# Edits to a minibinder against an Acidimicrobiaceae cyclase

The starting design was a helical minibinder of 75 residues that sat with its second and third helices against a cyclase from an Acidimicrobiaceae bacterium. All structures and binding effects described here were computed from models, not measured.

Target sequence: MVQRATQSIVVAAAPSAVYSVVVDFDRYCDWVSDLKRIEVIERDDDGRALEVAFRAAAFGRSTKYALRYDYSQAPESLSWHQTWGDVTETMNGSYRFTGSLEVTTIVTYDLEVALAVPVPQFIQARASSRIQRHALVELKTRVEALS

Starting design: QDSLKEKFKELLERFEELDDDDDDDEEKELLEFLKEVLRKLKEGGSDSKSREYYELEFNIAREVFEDFEEELEEQ

Computed backbone of the complex, before any changes:
Amino acid sequence: MVQRATQSIVVAAAPSAVYSVVVDFDRYCDWVSDLKRIEVIERDDDGRALEVAFRAAAFGRSTKYALRYDYSQAPESLSWHQTWGDVTETMNGSYRFTGSLEVTTIVTYDLEVALAVPVPQFIQARASSRIQRHALVELKTRVEALS
Amino acid sequence: QDSLKEKFKELLERFEELDDDDDDDEEKELLEFLKEVLRKLKEGGSDSKSREYYELEFNIAREVFEDFEEELEEQ
């Protein structure tokens, strides 16, 4: 069962500042609280991280997954799809960065999740919503701390 | 297997202690899900793959329950 949801947050920084944090994968373990390890598996011809493996704490255990990134709409948007995962069958998403007077950004996070075990739809929706909210809050906190 | 059953029983006790004033469909669905997983655990034996599967279901449910608890406290 796949859950799709959109959430947004306002970040007090220009879109380029937000985008720079999002693509700085080497720093992710500094600010993503549940992330234990990150590894860039593949880079594109421009040296950008194309496929990235993650080890994180979620659902009372260590979980591993990998995401493949699409830069075709960068820097206004960045999207990805999951290439493999142990507790998720699907984890595809995107960030969209909409600037306001170059001092604020609305970050819109679209996420599509399917868990590897059957759970009722409303439980999966709440789990997915929690994932999105945590990611947006931590991103906001990181970007604003760098400003 | 017995450790996982104990964790389920503790979560069920915490859930029942919330004493929600409304007949909330989400609360009933979460409780029914927890009871069904516990029933399957009692029936399904003790092999490690079944236990890992139910442990994941338990932890998903626990995280959703904690989110529900936080909503009630904010009221």
């Amino acid at each position: 069962m796949v859950q799709r949801a959109t959430q947004s947050i306002v970040v007090a920084a220009a879109p380029s500042a937000v985008y720079s944090v999002v693509v700085d994968f080497d720093r992710y373990c500094d600010w993503v609280s549940d992330l234990k390890r990150i590894e860039v598996i593949e880079r594109d011809d421009d040296g950008r991280a194309l496929e990235v493996a993650f080890r994180a704490a979620a659902f009372g255990r260590s979980t591993k997954y990998a995401l493949r990134y699409d830069y075709s709409q960068a820097p206004e948007s960045l999207s990805w799809h999951q290439t493999w995962g142990d507790v998720t069958e699907t984890m595809n998403g995107s960030y969209r960065f909409t600037g306001s007077l170059e001092v604020t950004t609305i970050v819109t996070y679209d996420l599509e999740v399917a868990l590897a075990v059957p759970v009722p739809q409303f439980i999966q929706a709440r789990a997915s919503s929690r994932i999105q909210r945590h990611a947006l809050v931590e991103l906001k906190t990181r970007v604003e701390a760098l400003s | 297997q017995d450790s996982l059953k104990e964790k389920f029983k503790e979560l069920l006790e915490r859930f029942e202690e919330l004493d929600d004033d409304d007949d909330d469909d989400e609360e009933k669905e979460l409780l029914e899900f927890l009871k069904e997983v516990l029933r399957k655990l009692k029936e399904g034996g003790s092999d490690s793959k079944s236990r890992e599967y139910y442990e994941l279901e338990f932890n998903i449910a626990r995280e959703v329950f904690e989110d529900f608890e936080e909503e009630l406290e904010e009221q």

The center of the interface was hydrophobic. Binder residues Leu30, Phe33, Tyr53, Leu56, Ile60 and Val64 covered a surface formed largely by target Phe59 and the stretch from Leu115 to Ile123. Around it, acidic binder side chains met target arginines: Glu52 paired with Arg61, Glu26 and Glu71 with Arg126, and Asp67 with Arg126, Arg130 and Arg133. Each design below was made from the current lead and compared with it, beginning with this one.

(1) Phe33→Val and Glu71→Trp together reduced predicted binding. Phe33 had rested against target Val119, Pro120 and Ile123, and Glu71 had formed a salt bridge with target Arg126. The edited binder could not be placed reliably, so its contacts were unknown. Either the smaller hydrophobic side chain or the missing charge could have been responsible, and neither edit was kept.

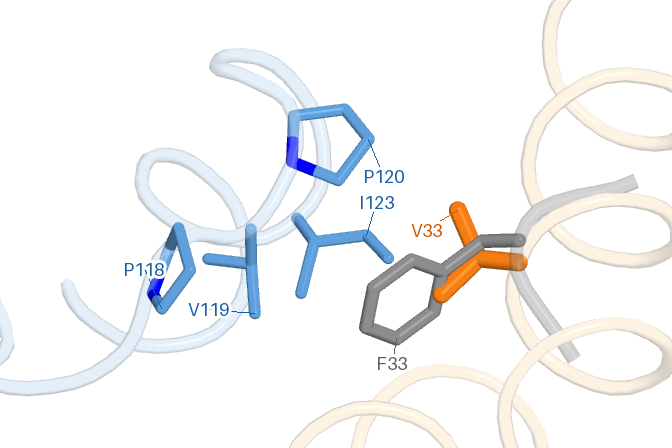
Phe33→Val is shown with the old side chain in gray, the new one in orange, and target Pro118, Val119, Pro120 and Ile123 in blue. Dashes in these pictures mark polar contacts in a single prediction; some don't hold up in repeat predictions, and the text doesn't count them.

(2) Asp67→Tyr left predicted binding about the same. The salt bridges to target Arg126, Arg130 and Arg133 gave way to a hydrogen bond with Ser129 and packing against Ser129 and Arg130, while binder Leu56 lost contact with target Phe59. The new interactions may have roughly offset those lost. The starting design remained the current lead.

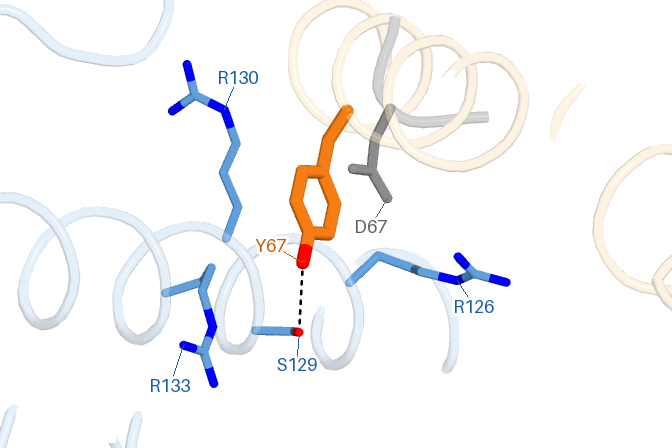
Asp67→Tyr is shown with target Arg126, Ser129, Arg130 and Arg133.

(3) Combining Tyr53→Glu with Asp67→Glu made little difference to predicted affinity. Glu53 retained the tyrosine's contact with target Val117 but not with Pro118. The longer acid at position 67 paired only with target Arg126, and binder Ile60 no longer reached target Leu115. The interface appeared to tolerate these losses, but the edits were not retained.

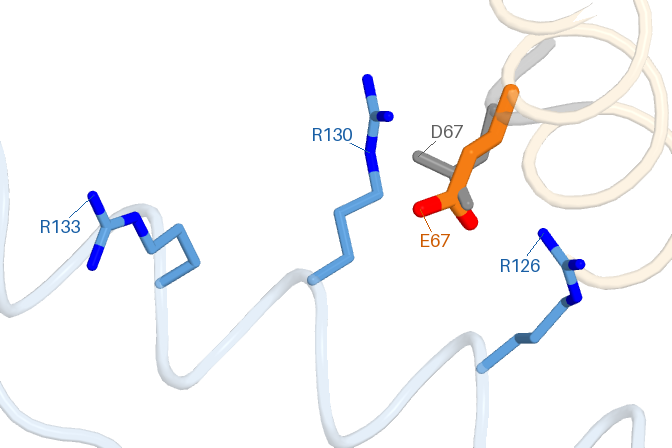
Asp67→Glu is shown with target Arg126, Arg130 and Arg133.

(4) With Tyr53→Trp and Asp67→Glu, predicted binding was essentially unchanged. The larger ring touched target Ala116 as well as Val117 and Pro118. As before, Glu67 paired only with target Arg126, and Ile60 lost target Leu115. Similar outcomes for an acid and a bulky aromatic suggested that broader packing at position 53 mattered little. The current lead stood.

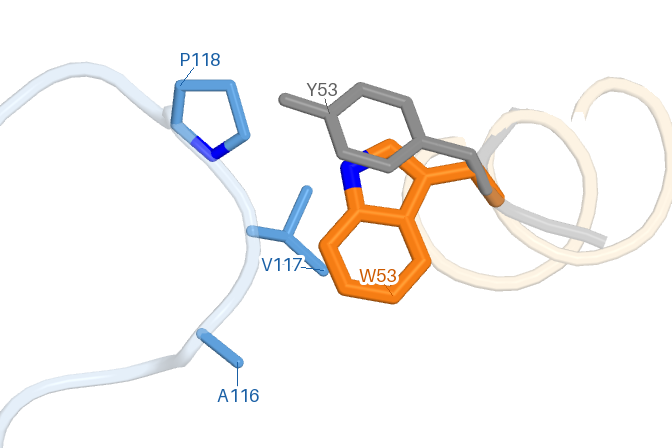
Tyr53→Trp is shown beside target Ala116, Val117 and Pro118.

(5) Ile60→Leu increased predicted affinity. In the middle of helix 3, isoleucine had touched target Phe59, Leu115 and Val119, whereas leucine lay against Phe59 and Ile123. Binder Asn59 gained a hydrogen bond to the backbone of target Gly60, although Leu30, Tyr53 and Glu57 lost contact with target Ile123, Pro118 and Val117, respectively. Leucine branches farther from the backbone and generally suits a helix better, so it may have fitted this hydrophobic surface with less strain. This design became the current lead.

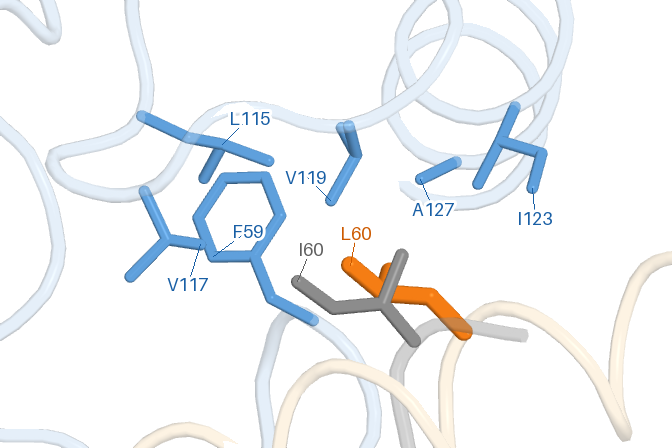
Ile60→Leu is shown among target Phe59, Leu115, Val117, Val119, Ile123 and Ala127.

(6) Asn59→Asp gave a predicted gain in binding. Aspartate stayed against target Gly60 without the asparagine's hydrogen bond, and added packing and a salt bridge with target Arg61. Binder Arg62 now hydrogen-bonded to the Gly60 backbone, Glu63 settled against Gly60, and Leu60 reached target Leu115. Placing a negative charge beside an arginine, with almost no change in size, was a plausible source of the gain. The edit was carried forward with Leu60.

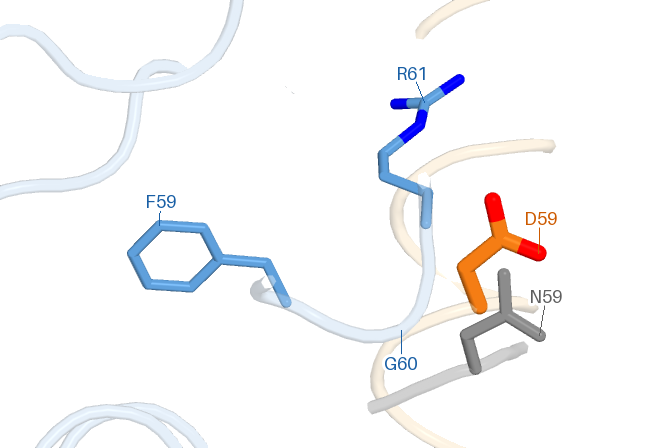
Asn59→Asp is shown with target Phe59, Gly60 and Arg61.

(7) Tyr53→Trp, now on its own, had no appreciable effect on predicted binding. Both rings contacted only target Val117, so the added bulk found no new partner. Tyr53 stayed in the current lead.

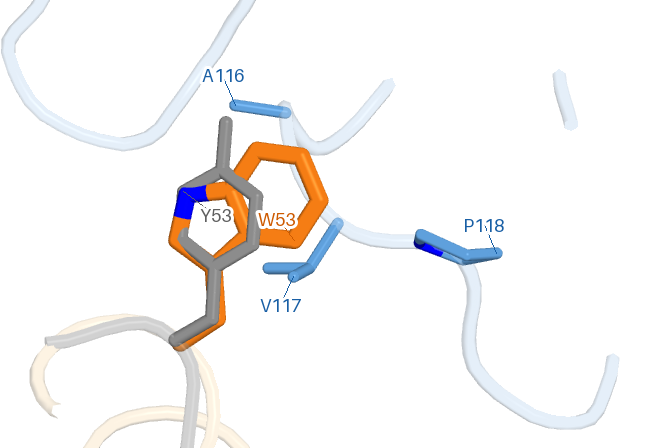
Tyr53→Trp is shown with target Ala116, Val117 and Pro118.

(8) After Glu63→Ala and Val64→Thr, predicted affinity held roughly steady. Glu63 had hydrogen-bonded to the backbone of target Gly60 and formed a salt bridge with Arg130, while alanine only grazed Gly60. Val64 had lain against target Ile123 and Arg126, while threonine made marginal contact with these and Phe122. The thinner contacts did not explain why the pair was tolerated. Neither edit was adopted.

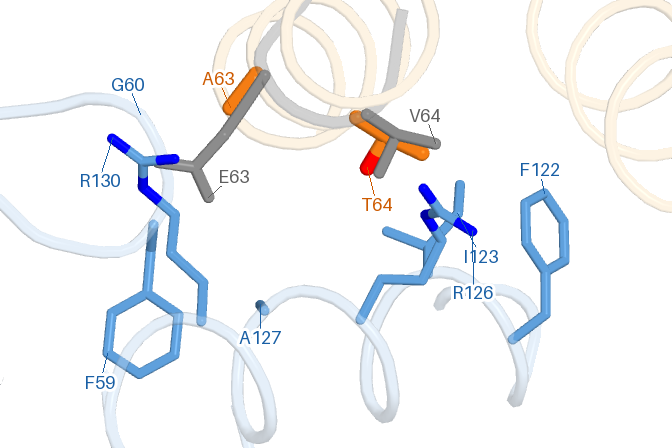
Glu63→Ala and Val64→Thr are shown with target residues including Gly60, Phe122, Ile123, Arg126 and Arg130.

(9) Phe33→Ile was predicted to diminish binding. This helix 2 position still touched target Pro120 and Ile123 and even added Phe122, while binder Leu60 exchanged target Leu115 for Val119. A flat aromatic ring may have covered the proline-containing loop more closely than a smaller, branched side chain could, a reading also consistent with valine in design 1. Phe33 was retained.

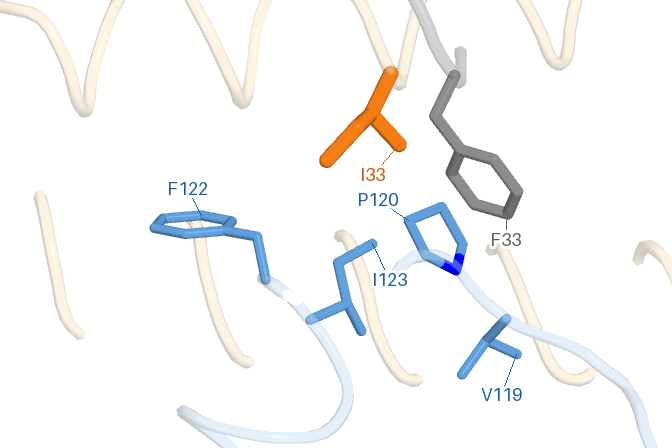
Phe33→Ile is shown against target Val119, Pro120, Phe122 and Ile123.

(10) Asp22→Ser together with Glu57→Gln improved predicted binding. Position 22, in a binder loop, made no lasting contact with the target in either form. Gln57 kept the glutamate's contact with target Val117 and added a hydrogen bond to the Pro118 backbone. Binder Tyr53 also regained Pro118, while Leu30 lost contact with target Phe122. An amide can donate a hydrogen bond to a backbone carbonyl, which a carboxylate cannot, but neither edit was tested alone and the gain could not be assigned. Both entered the current lead.

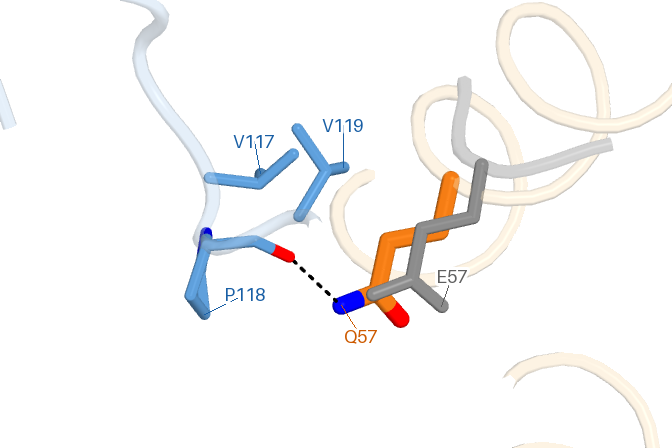
Glu57→Gln is shown beside target Val117, Pro118 and Val119.

(11) With Tyr53→Lys and Val64→Thr, predicted affinity increased. Lys53 kept target Val117 but gave up Pro118, and Thr64 kept target Ile123 but gave up Phe122 and Arg126. These contacts offered no explanation for the gain. Thr64 had also appeared in design 8, but with a different partner edit and background, so the contributions remained unresolved. Both edits were carried forward.

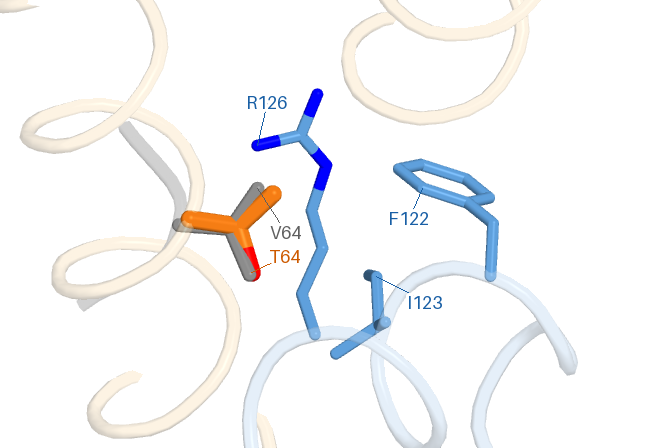
Val64→Thr is shown with target Phe122, Ile123 and Arg126.

(12) Arg62→Trp produced a predicted loss of binding. Arginine had hydrogen-bonded to the backbone of target Gly60, whereas tryptophan found no stable partner. Binder Leu60 also lost target Ile123, and Asp67 lost its salt bridge with target Arg126. The rigid ring probably could not reach the loop backbone as the long, flexible arginine had. The edit was discarded.

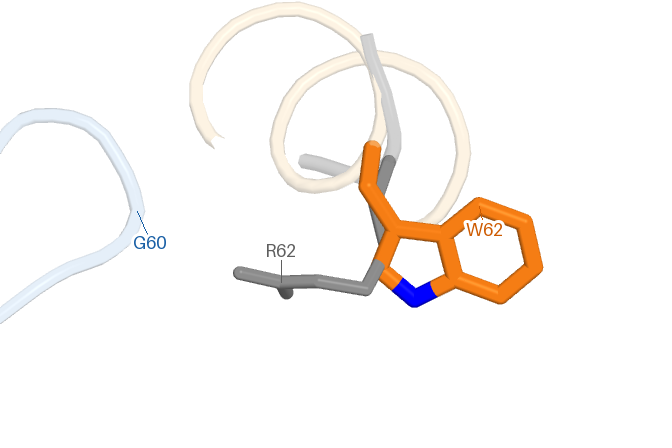
Arg62→Trp is shown with target Gly60.

(13) Glu63→Gly decreased predicted affinity. The hydrogen bond to target Gly60 and the salt bridge to Arg130 disappeared, as did the pairing of binder Asp67 with target Arg126. Alanine had given up the same Glu63 bonds without evident cost in design 8, albeit alongside another edit, so glycine's tendency to loosen a helix may have mattered more than the missing acid. The current lead kept Glu63.

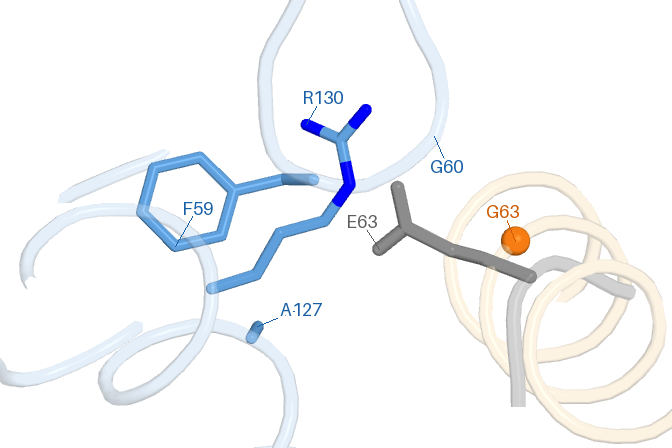
Glu63→Gly is shown with target Phe59, Gly60, Ala127 and Arg130.

(14) Ser48→Lys left predicted binding effectively unchanged. Neither side chain engaged the target consistently from this position early in helix 3, so the added charge had no evident partner there. The edit was not kept.

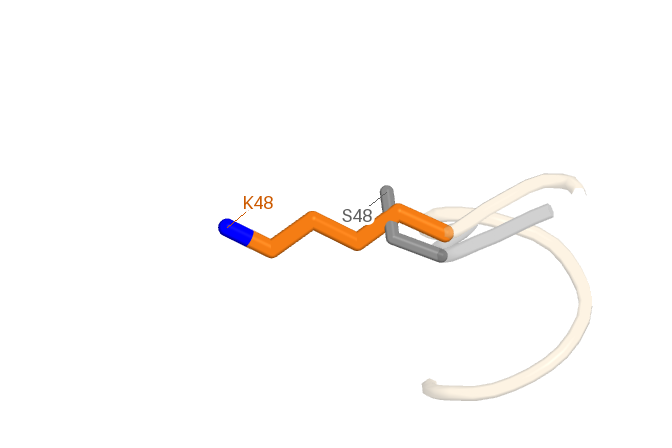
Ser48→Lys is shown with no target residue near enough to draw.

(15) Arg62→Tyr combined with Asp67→Ser was predicted to diminish binding. Tyr62, like tryptophan before it, lost the hydrogen bond to target Gly60. Ser67 offered a hydrogen bond to target Arg126 in place of salt bridges to Arg126 and Arg130. Binder Glu63 gained contact with target Phe59, but Asp59 and Leu60 lost their packing against target Arg61 and Ile123, respectively. The result resembled design 12, although either edit could have contributed. Both were dropped.

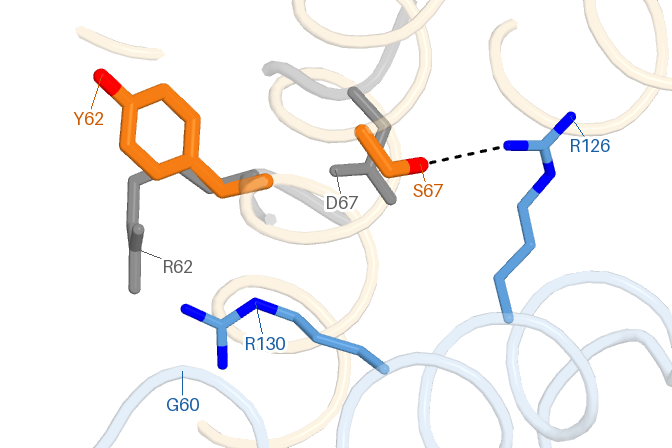
Asp67→Ser and Arg62→Tyr are shown with target Gly60, Arg126 and Arg130.

(16) Glu13→Asp brought no clear change in predicted affinity. The edit shortened an acid on helix 1, where neither version made persistent contact with the target, and it was not adopted.

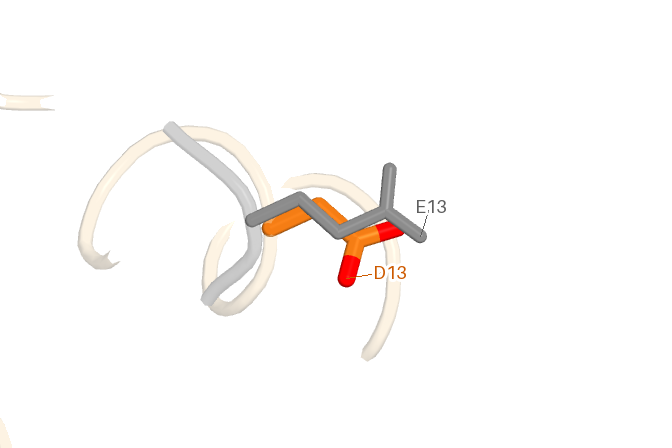
Glu13→Asp is shown without target residues, none being close enough to draw.

Design 11 was the best overall, with predicted binding far better than that of the starting design and a confidently modelled interface. It carried Asp22→Ser, Tyr53→Lys, Glu57→Gln, Asn59→Asp, Ile60→Leu and Val64→Thr.

Final design: QDSLKEKFKELLERFEELDDDSDDDEEKELLEFLKEVLRKLKEGGSDSKSREKYELQFDLARETFEDFEEELEEQ

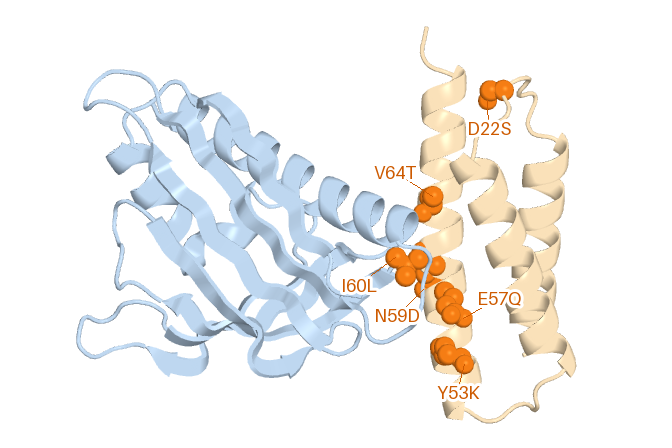
The final complex is shown with the target in pale blue, the binder in pale orange, and side chains that differ from the start as orange spheres.

For this target, the predictions favored a well-fitted hydrophobic center: an aromatic Phe33 over target Val119, Pro120 and Ile123, and leucine rather than isoleucine at position 60 against target Phe59 and Ile123. Binder Leu56, never edited, covered target Val87 and Val117. Around that center they favored a short acid at position 59 for target Arg61, and hydrogen-bond donors for the loop backbones, with Arg62 reaching target Gly60 and Gln57 reaching target Pro118. Gln57 was supported only together with Ser22, and Lys53 and Thr64 only as a pair.

Binder acids at positions 26, 63, 67 and 71 faced target Arg126 and Arg130, although some replacements at 63 and 67 were tolerated. The predictions argued against smaller, branched residues at position 33, aromatics at 62 and glycine at 63. They showed no benefit from a larger ring at position 53, or from the edits at 13 and 48, which lay outside the interface.